Target, an acyl carrier protein from Bacteroidota: MVDKDLFLAGFRDLFDETDPQEIQFETQYKDLEEWSSLTVLSLIVHFEDNYKVKLSPVNIQESSTVDDLYKLIV

Starting design, a 76-residue minibinder: QDEEEIEKILLNFLEILEEAGAGDADYFPFIDVDENGNLVLVKKVPFSEISDEEFDYQIDIIRPYIKLYLEAKKNR

This is the structural model for those sequences.
Amino acid sequence: MVDKDLFLAGFRDLFDETDPQEIQFETQYKDLEEWSSLTVLSLIVHFEDNYKVKLSPVNIQESSTVDDLYKLIV
Amino acid sequence: QDEEEIEKILLNFLEILEEAGAGDADYFPFIDVDENGNLVLVKKVPFSEISDEEFDYQIDIIRPYIKLYLEAKKNR
């Protein structure tokens, strides 16, 4: 089981210009100003490399919060 | 020098993504490699309209560039 605090830290690291405190589990990550092609592609590769989880288009469409993404790892 | 070439490749990749992804969270960028080995933005497709095959193909193309980018971030 992936540590929730470590997941959040890894997720925050995908963003270069966003204050980490703006990013919490209840944050709707697709509403972040920095959410873009770079960050979505970084998220996909991050999940593959670190969790061995292949995010699908449906996964991204149906997720709204950071916590929703965490639940895909379990 | 190899380090300068890697940095140039990354800057080009990031410029293309900036053109593609500014402000649109619901779209997935289609990037390809042209005859000269250069990255080009082909189109943007809504996540609701992209097939799993198209998605997988695009991820395979961009994966090495994203991994290079993420590694460069770790070394800062």

The site centred on a hydrophobic stretch of target helix (Leu38, Val40, Leu41, Ile44, Val45), with Pro57 and Ile60 alongside and acidic Asp16, Glu48 and Asp49 at the rim. The binder met it with two helices, a strand and nearby loops. All structures and binding effects here are model predictions, not experimental findings. Each step made its swaps in the parent, the best design up to that point.

In step 1, the binder was modified through Pro29Arg, Phe47Asn and Asp56Pro, and its predicted affinity fell sharply. In a binder loop, Phe47 had covered target Val40, Pro57, Ile60 and Gln61; the small, polar asparagine reached only Pro57. Arg29 hydrogen-bonded to target Ser37, while Pro56 gave up a salt bridge to target Lys54 and may have strained the second helix.

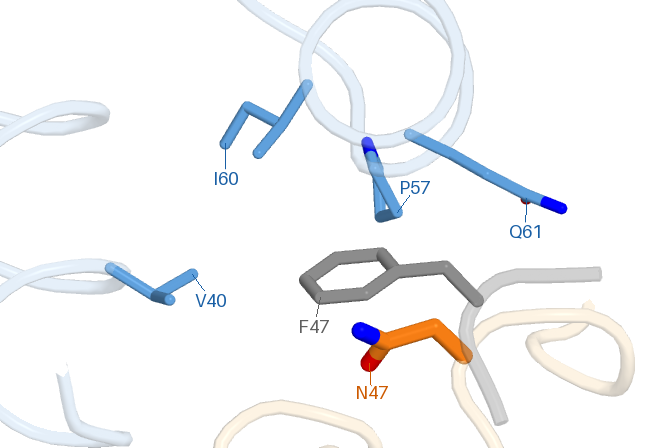
Phe47Asn, with the old side chain gray, the new one orange, and target Val40, Pro57, Ile60 and Gln61 blue. These views use one predicted model apiece and draw its polar contacts as dashes; the description keeps to bonds found in a majority of the models.

Given Phe47Glu, Ile62Leu and Leu70Ile in step 2, the binder was expected to bind worse. Glu47 only grazed target Gln61, and a charge probably suited that largely nonpolar patch poorly. The second-helix swaps changed little locally: Leu62 still met target Leu41, and Ile70 hardly reached target Val45.

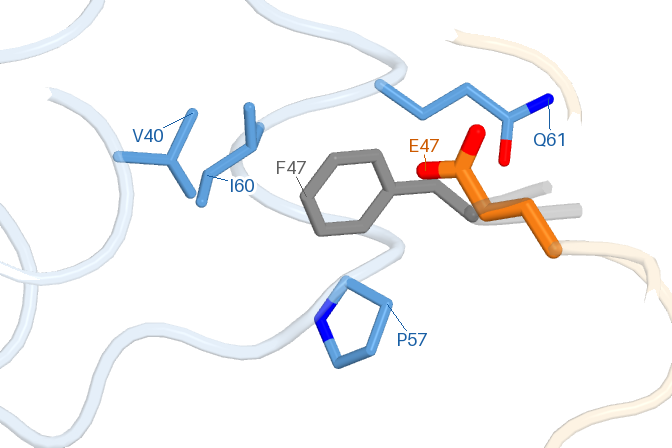
Phe47Glu beside target Val40, Pro57, Ile60 and Gln61.

Applied in step 3, Ile66Val and Lys73His were predicted to be roughly neutral for binding. On the second helix, the smaller Val66 still lay against target Leu41 and Val45. His73 replaced a salt bridge to target Asp16 with a hydrogen bond, perhaps an adequate substitute. The parent stayed as it was.

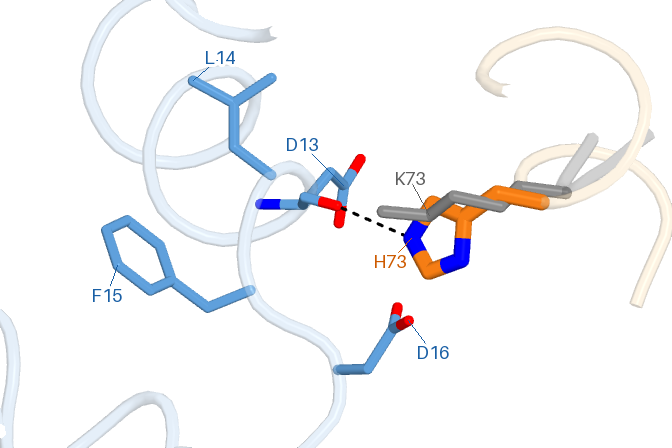
Lys73His with target Asp13, Leu14, Phe15 and Asp16.

According to the structural model, Ser48Asn and Arg63Met in step 4 decreased binding. Binder position 48 merely brushed target Gln61 before and after. Met63 gained nonpolar contact with target Val45 but lost the arginine's salt bridge to target Glu48, which seemed the likelier cost.

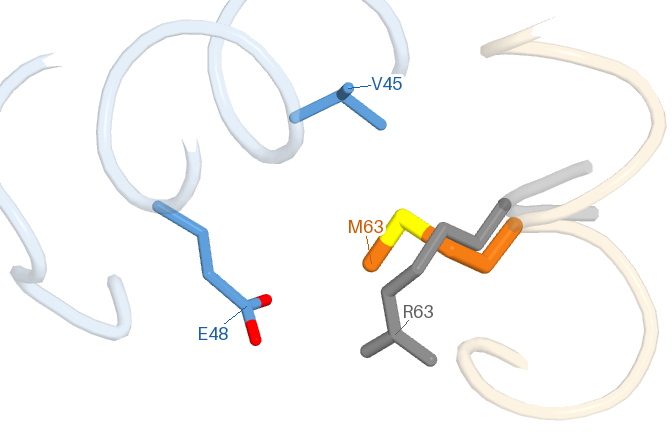
Arg63Met near target Val45 and Glu48.

In step 5, predicted affinity for the Phe47Tyr and Leu70Phe variant went up, and it became the parent. Tyr47 kept a ring on target Pro57 and Ile60, though it let go of Val40 and Gln61. Where Leu70 had scarcely reached the target, the larger Phe70 rested on target Leu14, Ser42 and Val45. Filling that space was a plausible source of the gain, but neither swap was tried alone, and binder Gly23 also gained a backbone hydrogen bond with target Trp35.

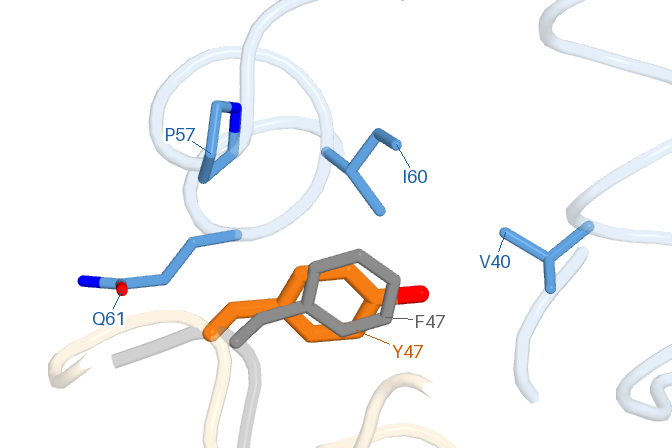
Phe47Tyr with target Val40, Pro57, Ile60 and Gln61.

Step 6 modified the new parent through Phe55Tyr, Arg63Leu and Tyr69Met, and its computed affinity fell steeply. Tyr55 kept the old ring's contacts and added a hydrogen bond to the backbone of target Leu55. However, Leu63 lost the salt bridge to target Glu48, and Met69 the hydrogen bond to target Asp16. Both still made nonpolar contact, which apparently did not replace those links to the acidic rim.

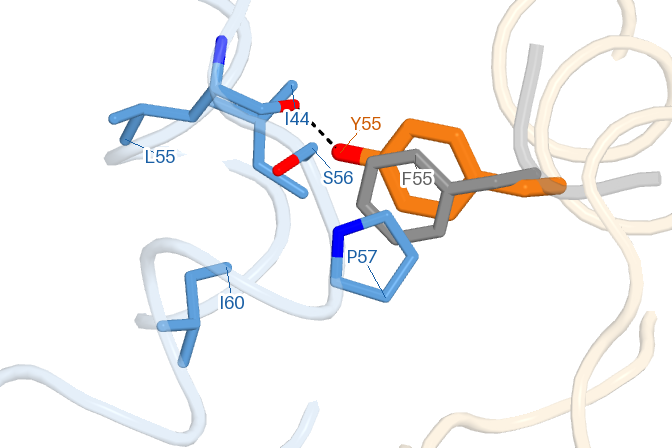
Phe55Tyr among target Ile44, Leu55, Ser56, Pro57 and Ile60.

With Leu17Gln, Ala25Asp and Ile59Lys in step 7, the binder was expected to bind far worse. On the first helix, Leu17 had lain across target Ser37, Leu38 and Leu41; glutamine traded this for a hydrogen bond to Ser36. Asp25 sat near the like charge of target Asp31. Lys59 paired with target Glu48 but also approached target Lys54, so lost packing and repulsion may both have contributed.

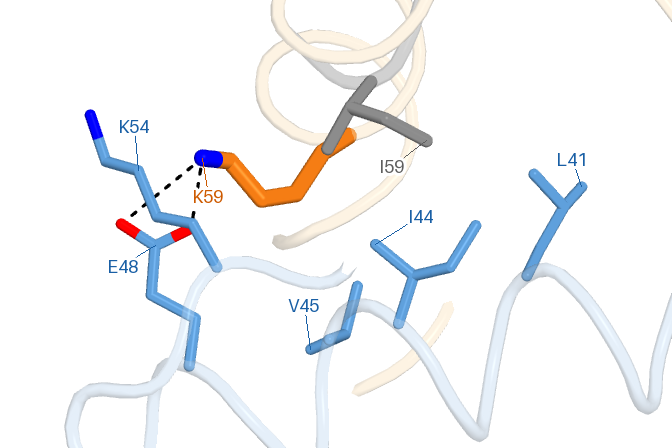
Ile59Lys near target Ile44, Glu48 and Lys54.

Applied in step 8, Leu17Trp, Ser48His and Ile50Val were predicted to be highly detrimental to binding. Trp17 met the same target residues as leucine, though neighbouring binder Leu14 came off target Leu38. In the loop, His48 lost a backbone hydrogen bond to target Gln61, and the shorter Val50 no longer held target Pro57.

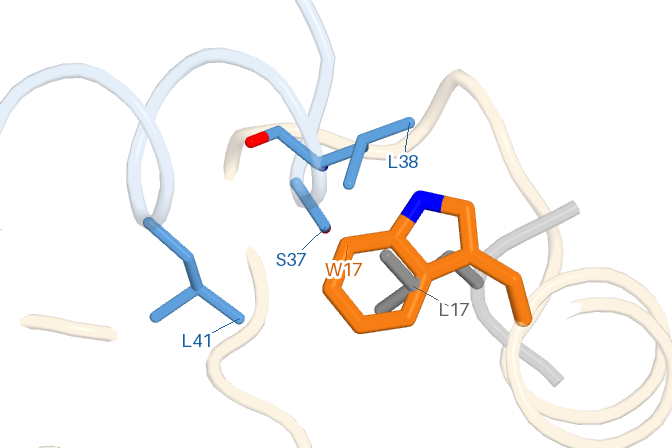
Leu17Trp against target Ser37, Leu38 and Leu41.

According to the model, the loop swaps Ala25Val and Tyr47His in step 9 reduced binding. Binder position 25 shifted from target Lys30 to Trp35. His47 kept target Pro57 but not Ile60, suggesting that a smaller, more polar ring covered this patch less well.

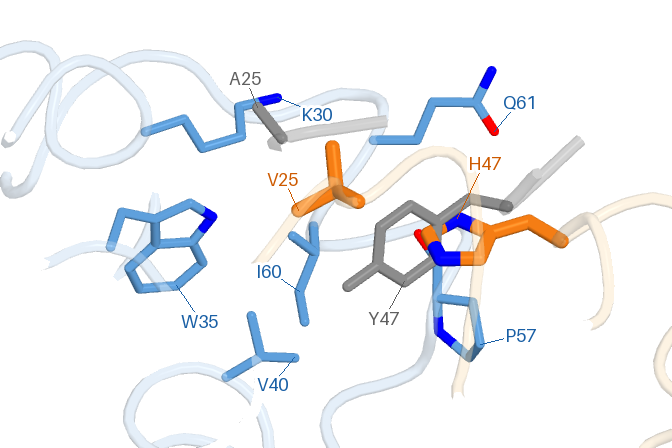
Tyr47His and Ala25Val with target Lys30, Trp35, Pro57 and Ile60.

Predicted affinity for the Phe28Leu and Asp52Glu variant of step 10 went down. From the binder's strand, Phe28 had pressed on target Leu41, which leucine only skimmed, and binder Leu17 lost that contact too. Position 52 was peripheral either way, so uncovering Leu41 was the more probable cause.

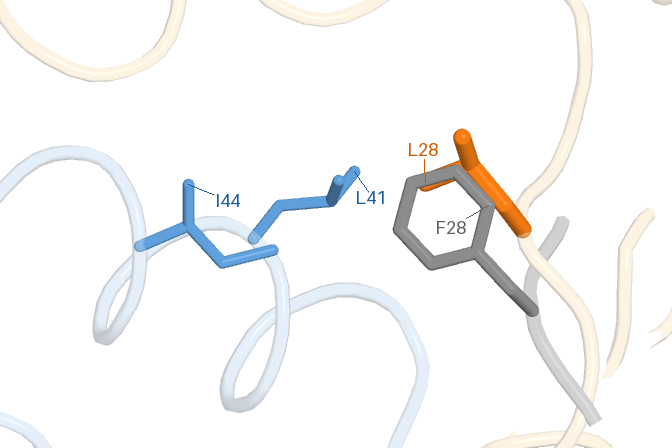
Phe28Leu beside target Leu41 and Ile44.

In step 11, the binder was altered through Leu14Ile and Phe55Leu, and its modelled affinity fell. Binder Ile14 lost the leucine's hold on target Leu38. On the second helix, Phe55 had spanned target Ile44, Ser56 and Pro57, whereas leucine kept only Pro57, seemingly too small to bridge the two target helices.

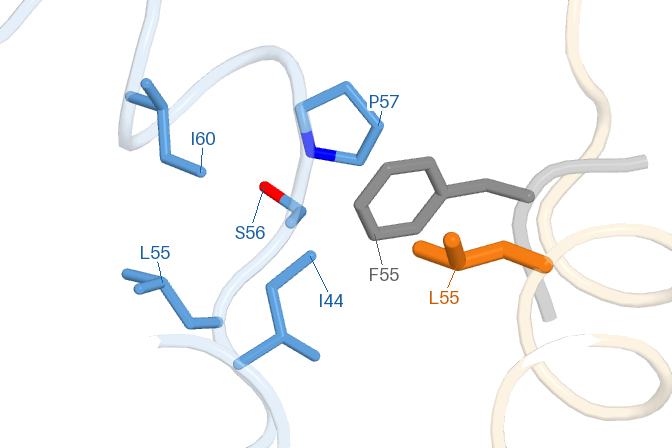
Phe55Leu near target Ile44, Ser56 and Pro57.

Given Leu17Val, Ala25Pro and Lys43Arg in step 12, the binder was predicted to bind less well. Val17 retained target Ser37, Leu38 and Leu41, Pro25 left target Lys30, and strand position 43 stayed off the interface. Farther away, binder Arg63 and Phe70 both lost target Val45. The local contacts offered no clear explanation.

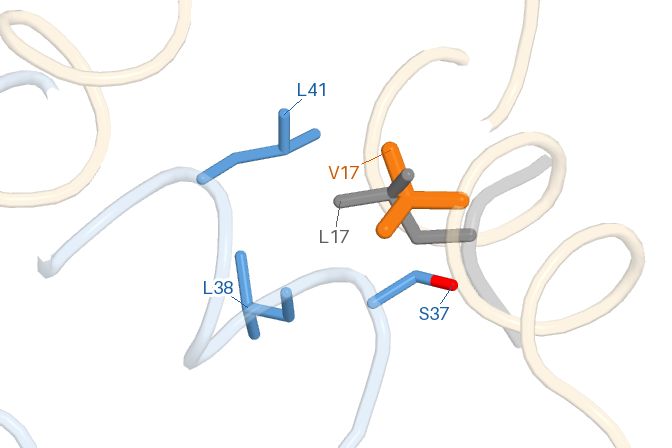
Leu17Val with target Ser37, Leu38 and Leu41.

Introduced in step 13, Phe55Leu and Arg63Phe were predicted to be detrimental to binding. Binder Leu55 again fell short of target Ile44. Phe63 lay against target Val45 and Asp49 but had no charge to offer Glu48, echoing the earlier nonpolar replacements of that arginine.

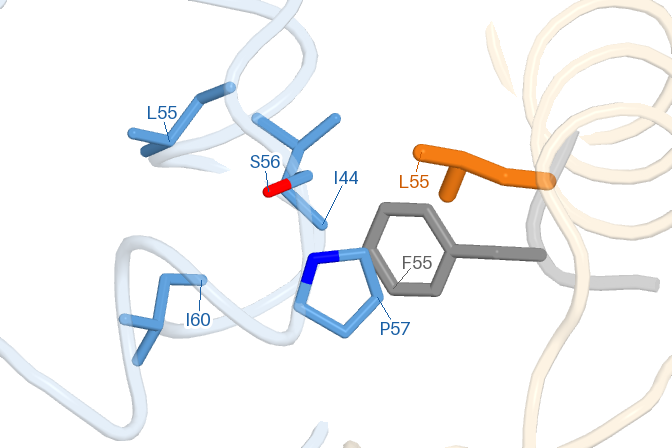
Phe55Leu among target Ile44, Leu55, Ser56, Pro57 and Ile60.

In the structural model, Pro29Ser and Lys67Leu in step 14 left binding about the same, and they were not kept. Ser29 hydrogen-bonded to target Ser37, where proline had simply rested. Leu67 exchanged a salt bridge with target Asp49 for contact with Val45, hinting that this charge pair was replaceable.

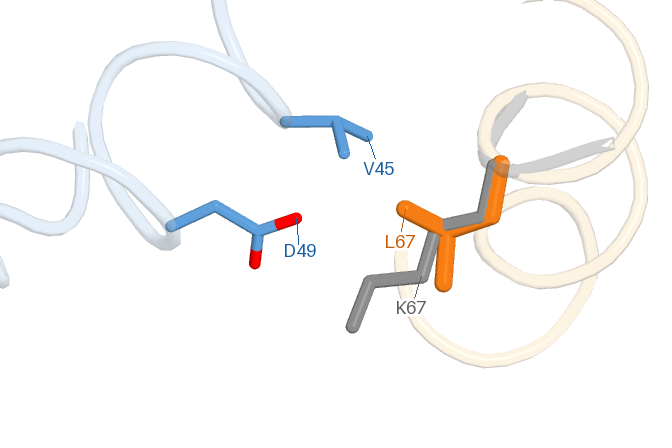
Lys67Leu near target Val45 and Asp49.

In step 15, predicted affinity for the Ala22Glu and Glu54Thr variant stayed about level, and the parent was retained. Binder Ala22 had only brushed target Trp35 and Ser36, and neither new residue engaged the target. Binder Gly23 lost its hydrogen bond to Trp35 at no evident cost.

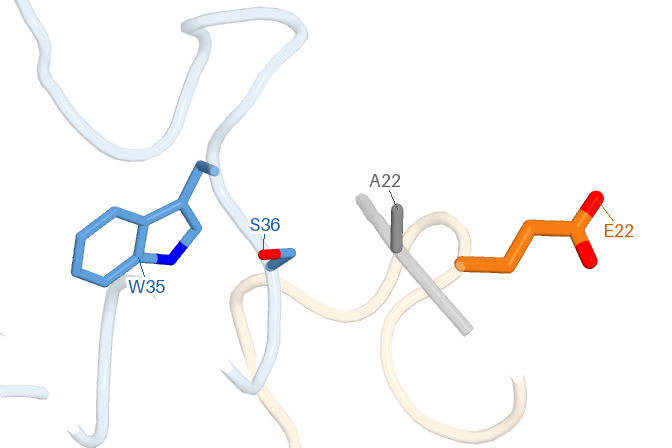
Ala22Glu beside target Trp35 and Ser36.

Step 16 changed the binder through Leu17Tyr, Pro29Lys and Ile66Gln, and its computed affinity held roughly steady. Tyr17 still covered target Ser37, Leu38 and Leu41, and Lys29 hydrogen-bonded to Ser37. Gln66 kept the isoleucine's contacts and added a hydrogen bond to target Ser42, which may have offset the cost of placing an amide on a hydrophobic surface. None was carried forward.

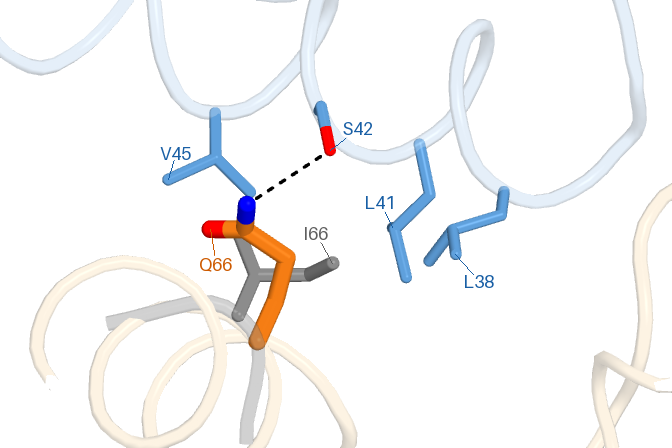
Ile66Gln against target Leu38, Leu41, Ser42 and Val45.

With Ala22Tyr, Gly23Val and Ser48Thr in step 17, the binder was expected to bind worse. Neither Tyr22 nor Val23 held the target, and backbone hydrogen bonds to target Trp35 and Gln61 disappeared, although Thr48 still touched Gln61. Since the Trp35 bond had seemed dispensable, the cost may have lain elsewhere, perhaps in a loop shape that needed glycine.

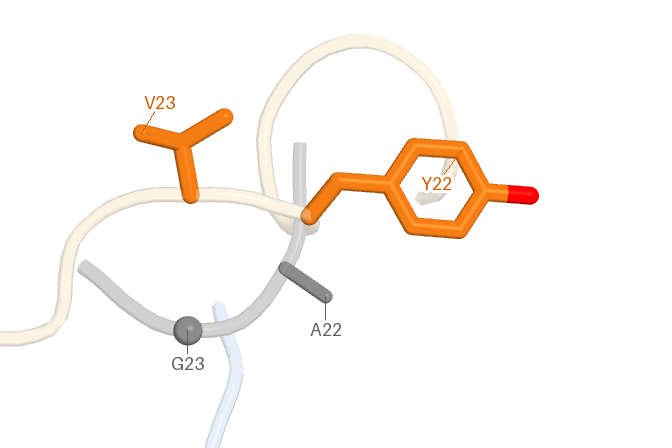
Gly23Val and Ala22Tyr, with the old binder laid onto the new pose and no target residue close enough to draw.

Applied in step 18, Leu17Val, Ala25Pro and Ile66Val were predicted to be beneficial for binding, and all were kept. Val17 now touched only target Leu38, which binder Phe13 also reached. Pro25 grazed target Lys30 and Trp35, and Val66 kept target Leu41 and Val45 while leaving Ser42. These sparser contacts did not explain the gain. Step 12 had differed only in carrying Lys43Arg instead of Ile66Val, yet Ile66Val had been part of a neutral pair in step 3, so any benefit from it probably depended on context.

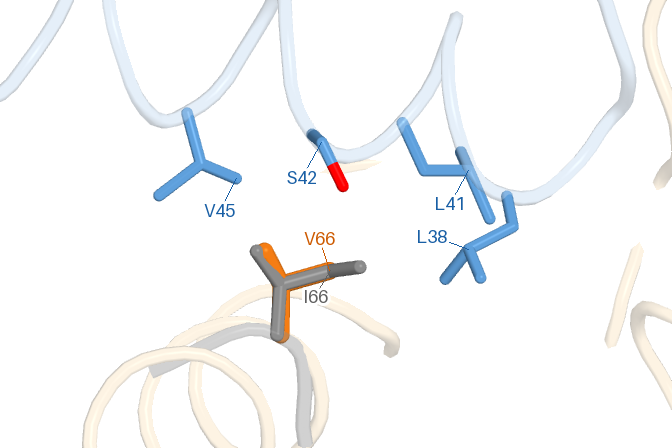
Ile66Val with target Leu38, Leu41, Ser42 and Val45.

The design from step 18 was the best overall, with predicted binding far better than at the start. It carried Leu17Val, Ala25Pro, Phe47Tyr, Ile66Val and Leu70Phe.

Final design: QDEEEIEKILLNFLEIVEEAGAGDPDYFPFIDVDENGNLVLVKKVPYSEISDEEFDYQIDIIRPYVKLYFEAKKNR

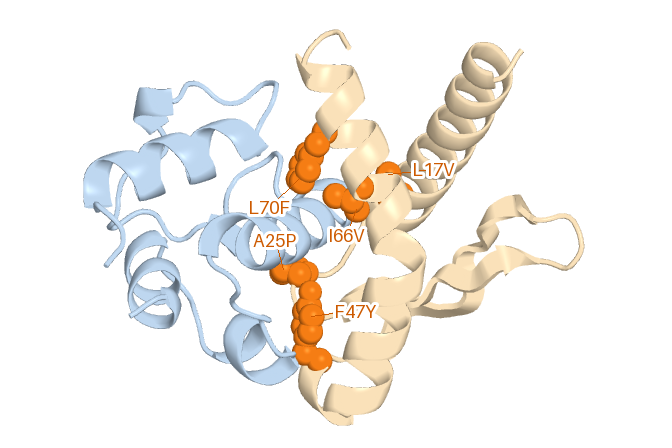
The final complex, with the target pale blue, the binder pale orange and side chains that differ from the start as orange spheres.

The predictions favored broad nonpolar cover of target Leu38, Leu41, Ile44 and Val45, supplied by binder Phe13, Leu14, Val17, Ile59, Ile62 and Val66 together with several well-placed rings. These were Phe28 on target Leu41, Phe55 between target Ile44 and Pro57, tyrosine or phenylalanine at 47 on target Pro57 and Ile60, and Phe70 over target Leu14, Ser42, Val45 and His46. Bulk was not needed everywhere, as valine sufficed at binder positions 17 and 66.

At the rim, the predictions favored binder Arg63 paired with target Glu48, and hydrogen-bond donors at 69 and 73 facing target Asp16; binder positions 29 and 67 appeared more tolerant. They disfavored designs with smaller polar or acidic residues at 47, leucine at 28 or 55, nonpolar residues at 63, or new charges beside like charges on the target. Because swaps always came in groups, each of these preferences remained an inference.